The target is a response regulator from Chitinophaga.

Target sequence: MVKQIMIIDDDRDELEIFLEALEGVPAPYACTYAQSPEEAMIMLGDLQPDYIFIDFNMPRTNGLECLKAIKKLEQLRDTPLIIYSNSINDATRRDAYSAGAASCIVKPPTIEILTSMLKNILD

Starting antibody Fv, with heavy (H:) and light (L:) chains each numbered sequentially: VH: EVQLVESGGGLVRPGRSLRLSCTVSGFDFSNKAMSWVRQAPGKGLEWISFINNKAFGGTKEYAASVKGRFTISRDDSKNIAYLQMNSLKTEDTAVYYCTRTREYYSGYNSNYLLGVWGQGTTVTVSS VL: DIQMTQSPSSLSASVGDRVTITCRTSQDTYSNIAWYQQKPGKAPKLLIFDTRTLKTGVPSRFSGSGSGTVFTLTISSLQPEDFAAYYCQQSYGNPLTFGQGTRLEIK

Backbone model:
């Protein structure tokens, strides 16, 4: 079965990095990009991803606020939500886990490391 | 590392057949989609065929210019994509490239990108 | 099929110049436009997708812009290795279609 992955990130350069890393993952998947939390929430009315990656630093609605909004959607209660950010301090990490994040990862310096992380997360 | 190598090109007469192969290495071929793109001498690029991976149903698409004459296929156990070209015409003369096709969705819109290319194989159809 | 028309068909420029290539589409593609570079005797190389997103490894002097039916590729300071053919491609419709190409030559 095809695994459904959503990435929520306002930076399209981050999308390219994520897509390139996914090409190294041996499992079949479909990747959907939402450029804002607002777009993501509209799409999640129709989609039920197997994994959602949420960038923390976004205009208007940060990634923690986005995560909290997604956790309110009953149909997604068991969906892993991953905070995926350039930097994560201890307070941000604690808040994300308290809000129901399955994982918090720091964007790694290379595509090869990101591919390895994705292999572990996606199975 | 990642390599796509086309083979099977050559000189053929109109009406004959030729099979192109695209041998793939450096990645998991079985979960990737593939396309064929051709370029006639002095001309631009023309997408001609696509095959998805098995998880997406192995669906095939063809440009109108080749539909009914060309057949795309794949052998995941051998890491090879094929293009069977029947009833060749002089208009089919071109360099043929295989490409690894990336699909993703931006919002609800699907995107198909040709991110990895082979170096091509030349097919010349003439009498 | 979605028609893709590039202008100019050919362009002469000097190292250091800013150049702009335009791609016009016959209908809305929802900004699903990619740009490819092809050097003589070589396979095409993906530069930009989704109108403005640079492929990994592409120098920042390349940029894309546009909306609706008009899109541009810009090279901000032309380098010797940039003399090539350039193609736009829509990735929205079936079949995928390319522009006819723009040949960028050294002046």

Every structure and binding effect described here is a computed prediction, not a measurement.

## Candidate 1: H:Y108E

H:Tyr108 in CDR-H3 rests against target Met43 and hydrogen-bonds to Asp46. Replacing it with glutamate brings a large predicted loss, and the starting design remains the reference. The variant has no reliable pose, but trading an aromatic ring for a negative charge near Asp46 is a plausible cause.

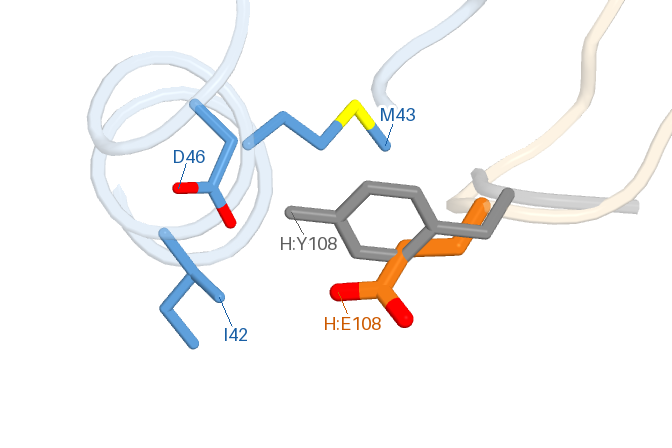
H:Y108E near target Ile42, Met43 and Asp46, with the old side chain gray, the new one orange and target residues blue. Here and below, any dashes link polar atoms that lie close in one sampled model; the text follows the consensus of the predictions, so the two can differ.

## Candidate 2: H:Y104F

This edit removes the hydroxyl from H:Tyr104, a CDR-H3 residue lying against target Leu15 and Leu19. The modelled interaction gets stronger, making this the new reference. H:Phe104 keeps only the Leu19 contact, but L:Phe49 now reaches Leu19 too, while L:Arg52 leans on target Arg12 and L:Thr53 hydrogen-bonds to it. A fully nonpolar ring probably suits this leucine patch better.

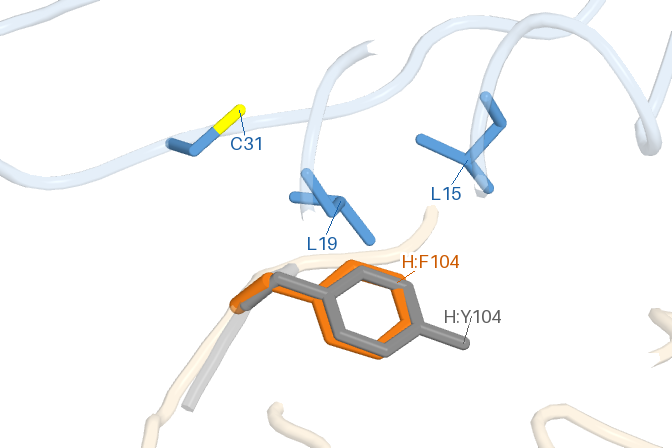
H:Y104F with target Leu15, Leu19 and Cys31.

## Candidate 3: H:R102Q

In the reference, H:Arg102 of CDR-H3 lies along target Glu23 and forms a salt bridge with it. With glutamine here, the modelled interaction gets much weaker, and the edit is dropped.

H:Gln102 contacts Leu19 and Glu23, hydrogen-bonding to Glu23, Tyr29 and the Leu19 backbone. Elsewhere, H:Lys32 loses its bond to the Glu23 backbone, and the recently gained Arg12 contacts disappear. Neutral hydrogen bonds appear to be a poor substitute for positive charge against this acidic helix.

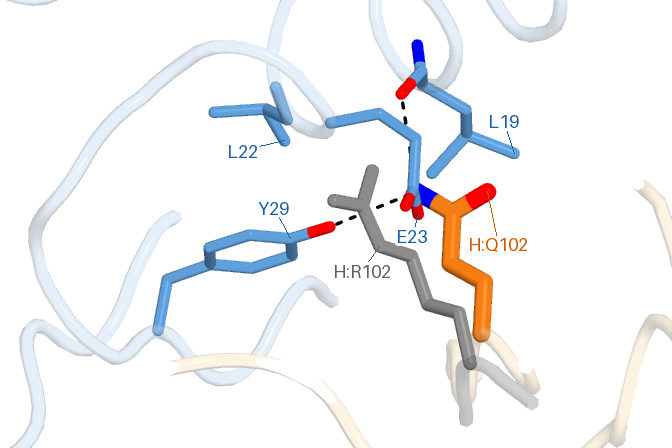
H:R102Q with target Leu19, Leu22, Glu23 and Tyr29.

## Candidate 4: L:K55H

L:Lys55 in CDR-L2 sits against target Glu16 and makes salt bridges to Glu16 and Glu20. Histidine gives a predicted loss, so lysine stays. L:His55 manages only a hydrogen bond to Glu16. Shorter and mostly uncharged, it probably cannot pair with the glutamates as lysine does.

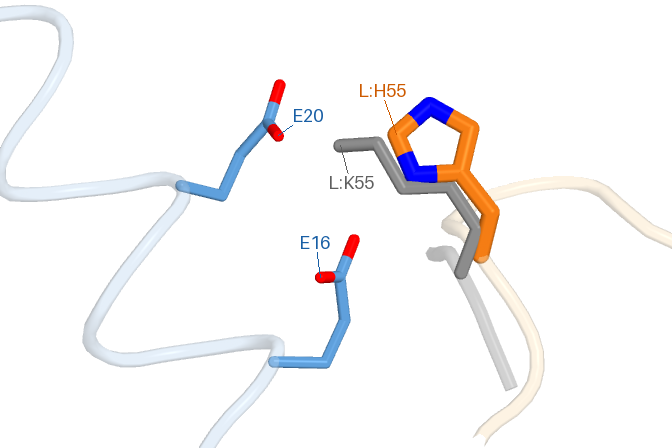
L:K55H beside target Glu16 and Glu20.

## Candidate 5: H:G107L

Here leucine replaces H:Gly107 in CDR-H3, whose backbone hydrogen-bonds to that of target Tyr33. The result is a large predicted gain, and the candidate becomes the reference.

H:Leu107 nestles against the target helix carrying Glu39, Ile42 and Met43, and H:Phe104 picks up Leu15. The backbone bond from position 107 is gone, as are the H:Tyr105 contact with Thr32 and the H:Tyr108 contacts with Met43 and Asp46. Burying nonpolar surface that glycine could not cover likely outweighs these losses.

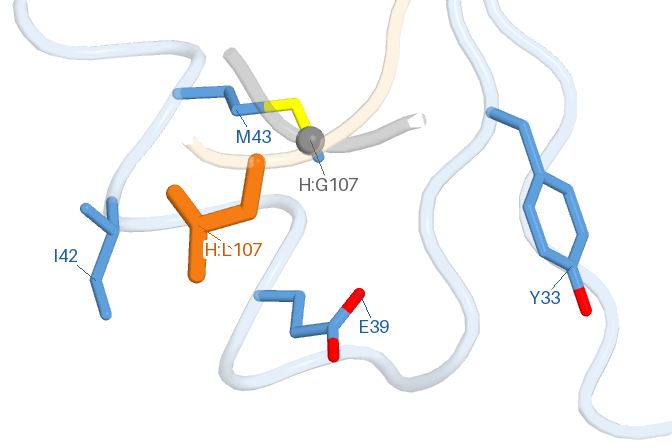
H:G107L with target Tyr33, Glu39, Ile42 and Met43.

## Candidate 6: H:L113T

H:Leu113 in CDR-H3 has no consistent contact with the target. Changing it to threonine makes the modelled interaction much weaker, and the reference stands. No dependable pose emerges, and target contacts cannot explain the result. The leucine may support the loop's shape in a way that smaller, more polar threonine cannot.

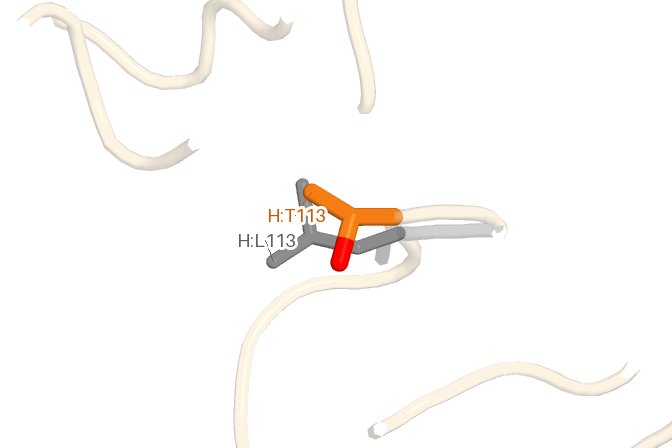
H:L113T laid onto the reference pose, with no target residue close enough to draw.

## Candidate 7: H:Y112R

The neighbouring H:Tyr112 also lacks a steady target contact. Arginine here yields a predicted gain and is carried forward in the new reference. H:Arg112 makes no lasting contact either, though H:Tyr105 regains Thr32. Contacts say little about the cause, which could be a shift in the loop or long-range attraction to the acidic target.

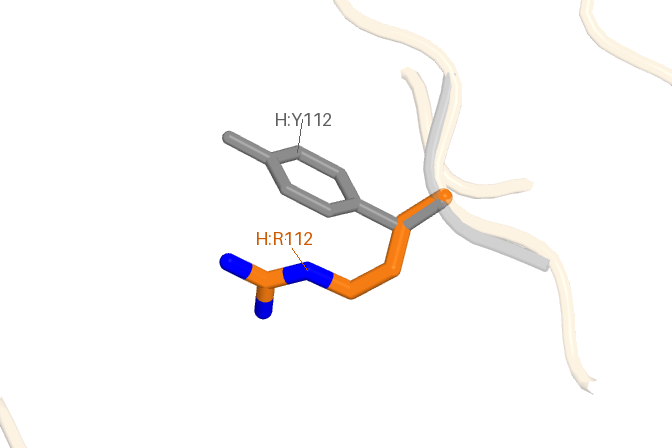
H:Y112R, with no target residue near enough to show.

## Candidate 8: L:L54I

This edit swaps L:Leu54 in CDR-L2, which only grazes target Glu16, for isoleucine. Predicted binding is essentially unchanged, so the reference is kept. L:Ile54 is just as marginal a contact, and a hydrogen bond from L:Thr53 to Arg12 appears without evident benefit. Similar side chains seem interchangeable at this edge.

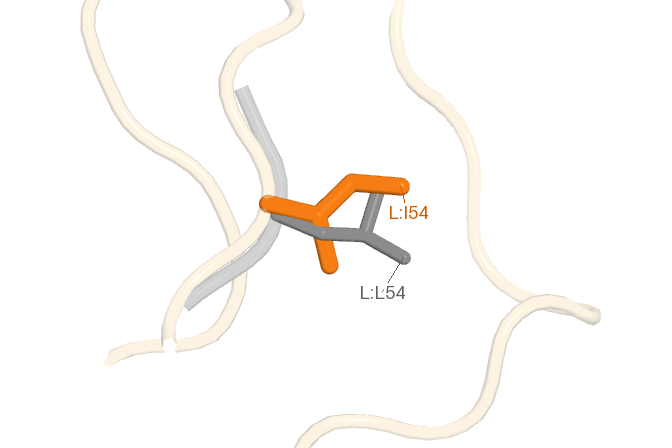
L:L54I, with no target residue within drawing distance.

## Candidate 9: L:R52G

L:Arg52 in CDR-L2 leans on target Arg12, putting like charges close together. Cutting it back to glycine leaves the modelled interaction about level, and the edit is not adopted. L:Gly52 has no persistent target contact. Either lost packing offsets the relief from repulsion, or neither matters much.

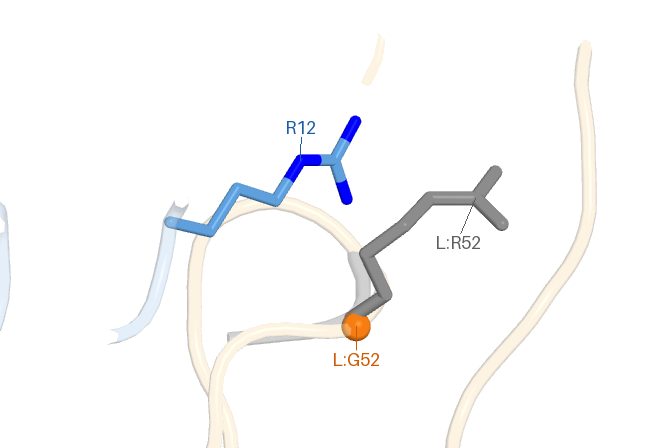
L:R52G near target Arg12.

## Candidate 10: H:Y105R

H:Tyr105 in CDR-H3 pairs its backbone with target strand residues Cys31 and Tyr33, and also touches Thr32. Arginine produces no clear predicted gain or loss, so the reference holds. H:Arg105 gives up Thr32 but preserves the backbone hydrogen bonds, suggesting that this position contributes mainly through its main chain.

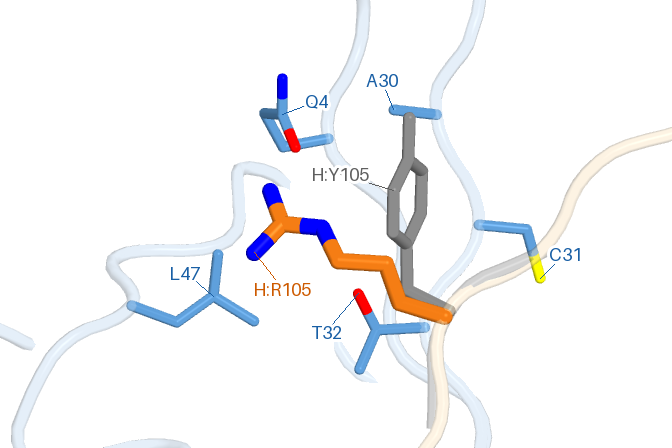
H:Y105R among target Gln4, Ala30, Cys31, Thr32 and Leu47.

## Candidate 11: H:N31K

H:Asn31 in CDR-H1 hydrogen-bonds to the backbone of target Val25 and Ala27 and fits against Ala27 and Pro28. A large predicted loss follows the change to lysine, which is set aside. H:Lys31 touches Pro26 and Pro28 but loses the hydrogen bonds and the Ala27 contact. Its charged, flexible side chain probably offers this nonpolar loop too little in return.

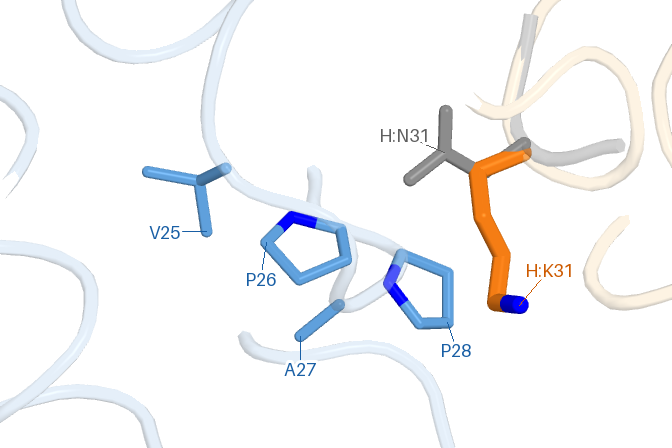
H:N31K against target Val25, Pro26, Ala27 and Pro28.

## Candidate 12: H:S106D

H:Ser106 in CDR-H3 just brushes target Tyr33 and Met43. With aspartate, the modelled interaction gets weaker, and serine is retained. H:Asp106 makes the same faint contacts, so these do not account for the loss. An unpaired negative charge near an acidic target may be responsible.

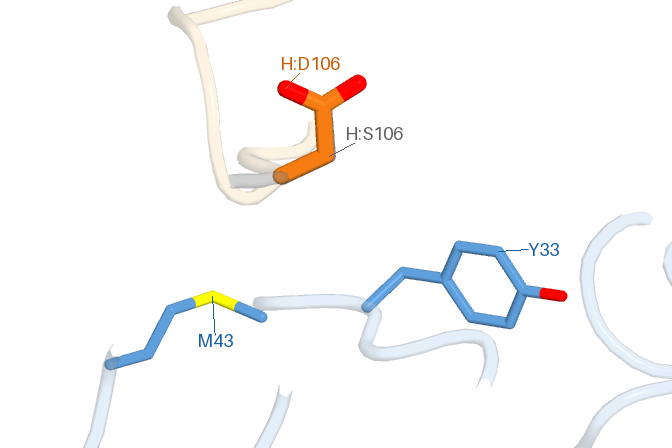
H:S106D near target Tyr33 and Met43.

## Candidate 13: H:R102L

In the current reference, H:Arg102 forms salt bridges with target Glu16, Glu20 and Glu23 and lies against Leu19 and Glu23. Leucine causes a large predicted loss and is not kept. The complex has no trustworthy pose. Since polar and nonpolar replacements both fare badly, arginine's charge and reach are probably what count.

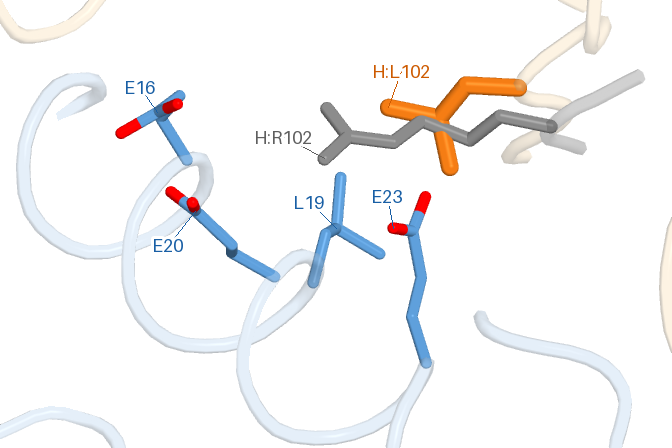
H:R102L with target Glu16, Leu19, Glu20 and Glu23.

## Candidate 14: L:R52Q

Glutamine takes the place of L:Arg52, which still presses against the like-charged target Arg12. The modelled interaction holds steady, as does the reference. L:Gln52 keeps the contact without the positive charge. Taken with the glycine result, this suggests that neither the repulsion nor the packing matters much.

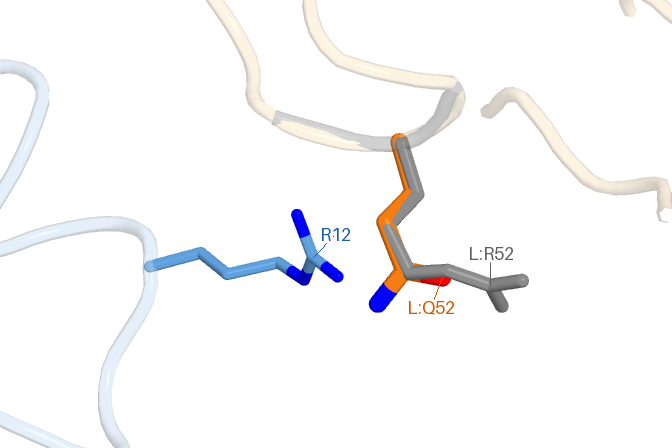
L:R52Q beside target Arg12.

## Candidate 15: L:K55N

This edit puts asparagine at L:Lys55, the salt-bridge partner of target Glu16 and Glu20. The modelled interaction gets far weaker, so lysine again stays. The pose is too uncertain to assign new contacts. Asparagine is short and neutral, and its result, like that of histidine, points to a need for a long, positive side chain.

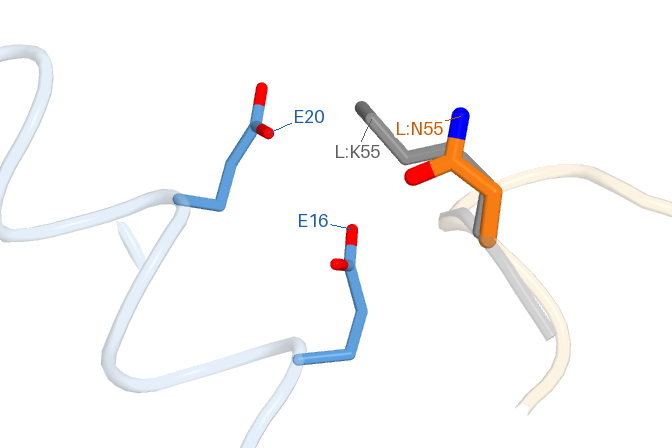
L:K55N laid onto the reference pose near target Glu16 and Glu20.

## Candidate 16: H:N31F

Phenylalanine replaces H:Asn31, which bonds to the backbone of target Val25 and Ala27 and contacts Ala27 and Pro28. Predicted binding stays about the same, and the reference is unchanged. H:Phe31 loses the hydrogen bonds but spreads across Pro26, Ala27 and Pro28. Its ring apparently supplies compensating nonpolar contact that lysine does not.

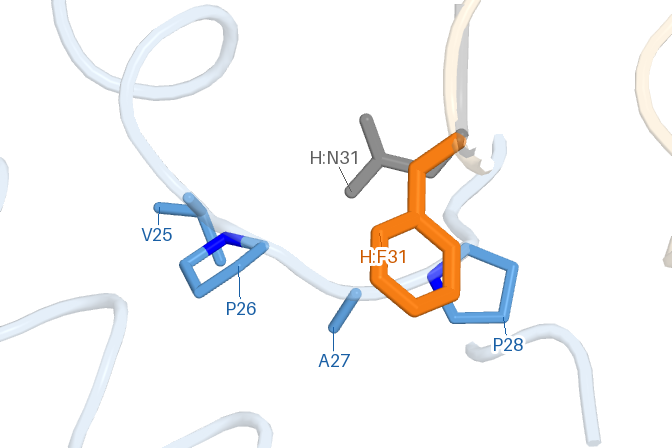
H:N31F against target Val25, Pro26, Ala27 and Pro28.

## The resulting design

The best design is candidate 7, which combines H:Y104F, H:G107L and H:Y112R. It shows a large predicted gain over the start, with a confidently modelled interface.

Final sequence: VH: EVQLVESGGGLVRPGRSLRLSCTVSGFDFSNKAMSWVRQAPGKGLEWISFINNKAFGGTKEYAASVKGRFTISRDDSKNIAYLQMNSLKTEDTAVYYCTRTREFYSLYNSNRLLGVWGQGTTVTVSS VL: DIQMTQSPSSLSASVGDRVTITCRTSQDTYSNIAWYQQKPGKAPKLLIFDTRTLKTGVPSRFSGSGSGTVFTLTISSLQPEDFAAYYCQQSYGNPLTFGQGTRLEIK

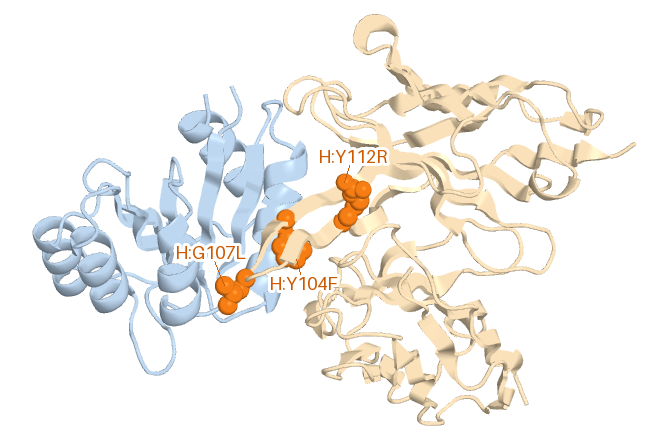
The whole final complex, with the target pale blue, the binder pale orange and side chains that differ from the start as orange spheres.

## What the target wants

The predictions favor long, positive side chains facing the target's acidic helix: H:Arg102 against Glu16, Glu20 and Glu23, and L:Lys55 against Glu16 and Glu20. Every replacement tried at these positions weakens the modelled interaction. Salt bridges from H:Arg100 to Glu23 and from L:Asp50 to Arg12 also feature, though neither is tested by an edit.

They also favor nonpolar side chains on the target's hydrophobic patches, with H:Phe104 on Leu15, Leu19 and Cys31, and H:Leu107 on Ile42 and Met43 beside Glu39. H:Tyr105 appears to need its backbone pairing with Cys31 and Tyr33 more than its ring. At the loop from Val25 to Pro28, H:Asn31 and H:Phe31 serve about equally. Away from direct contact, H:Arg112 and H:Leu113 are preferred for reasons that remain uncertain, while L:Arg52 and L:Leu54 tolerate the edits tried.

The predictions argue against acidic replacements for H:Ser106 or H:Tyr108, the latter tested only before H:G107L. They also disfavor lysine in place of H:Asn31, threonine in place of H:Leu113, and giving up the positive charge of H:Arg102 or L:Lys55.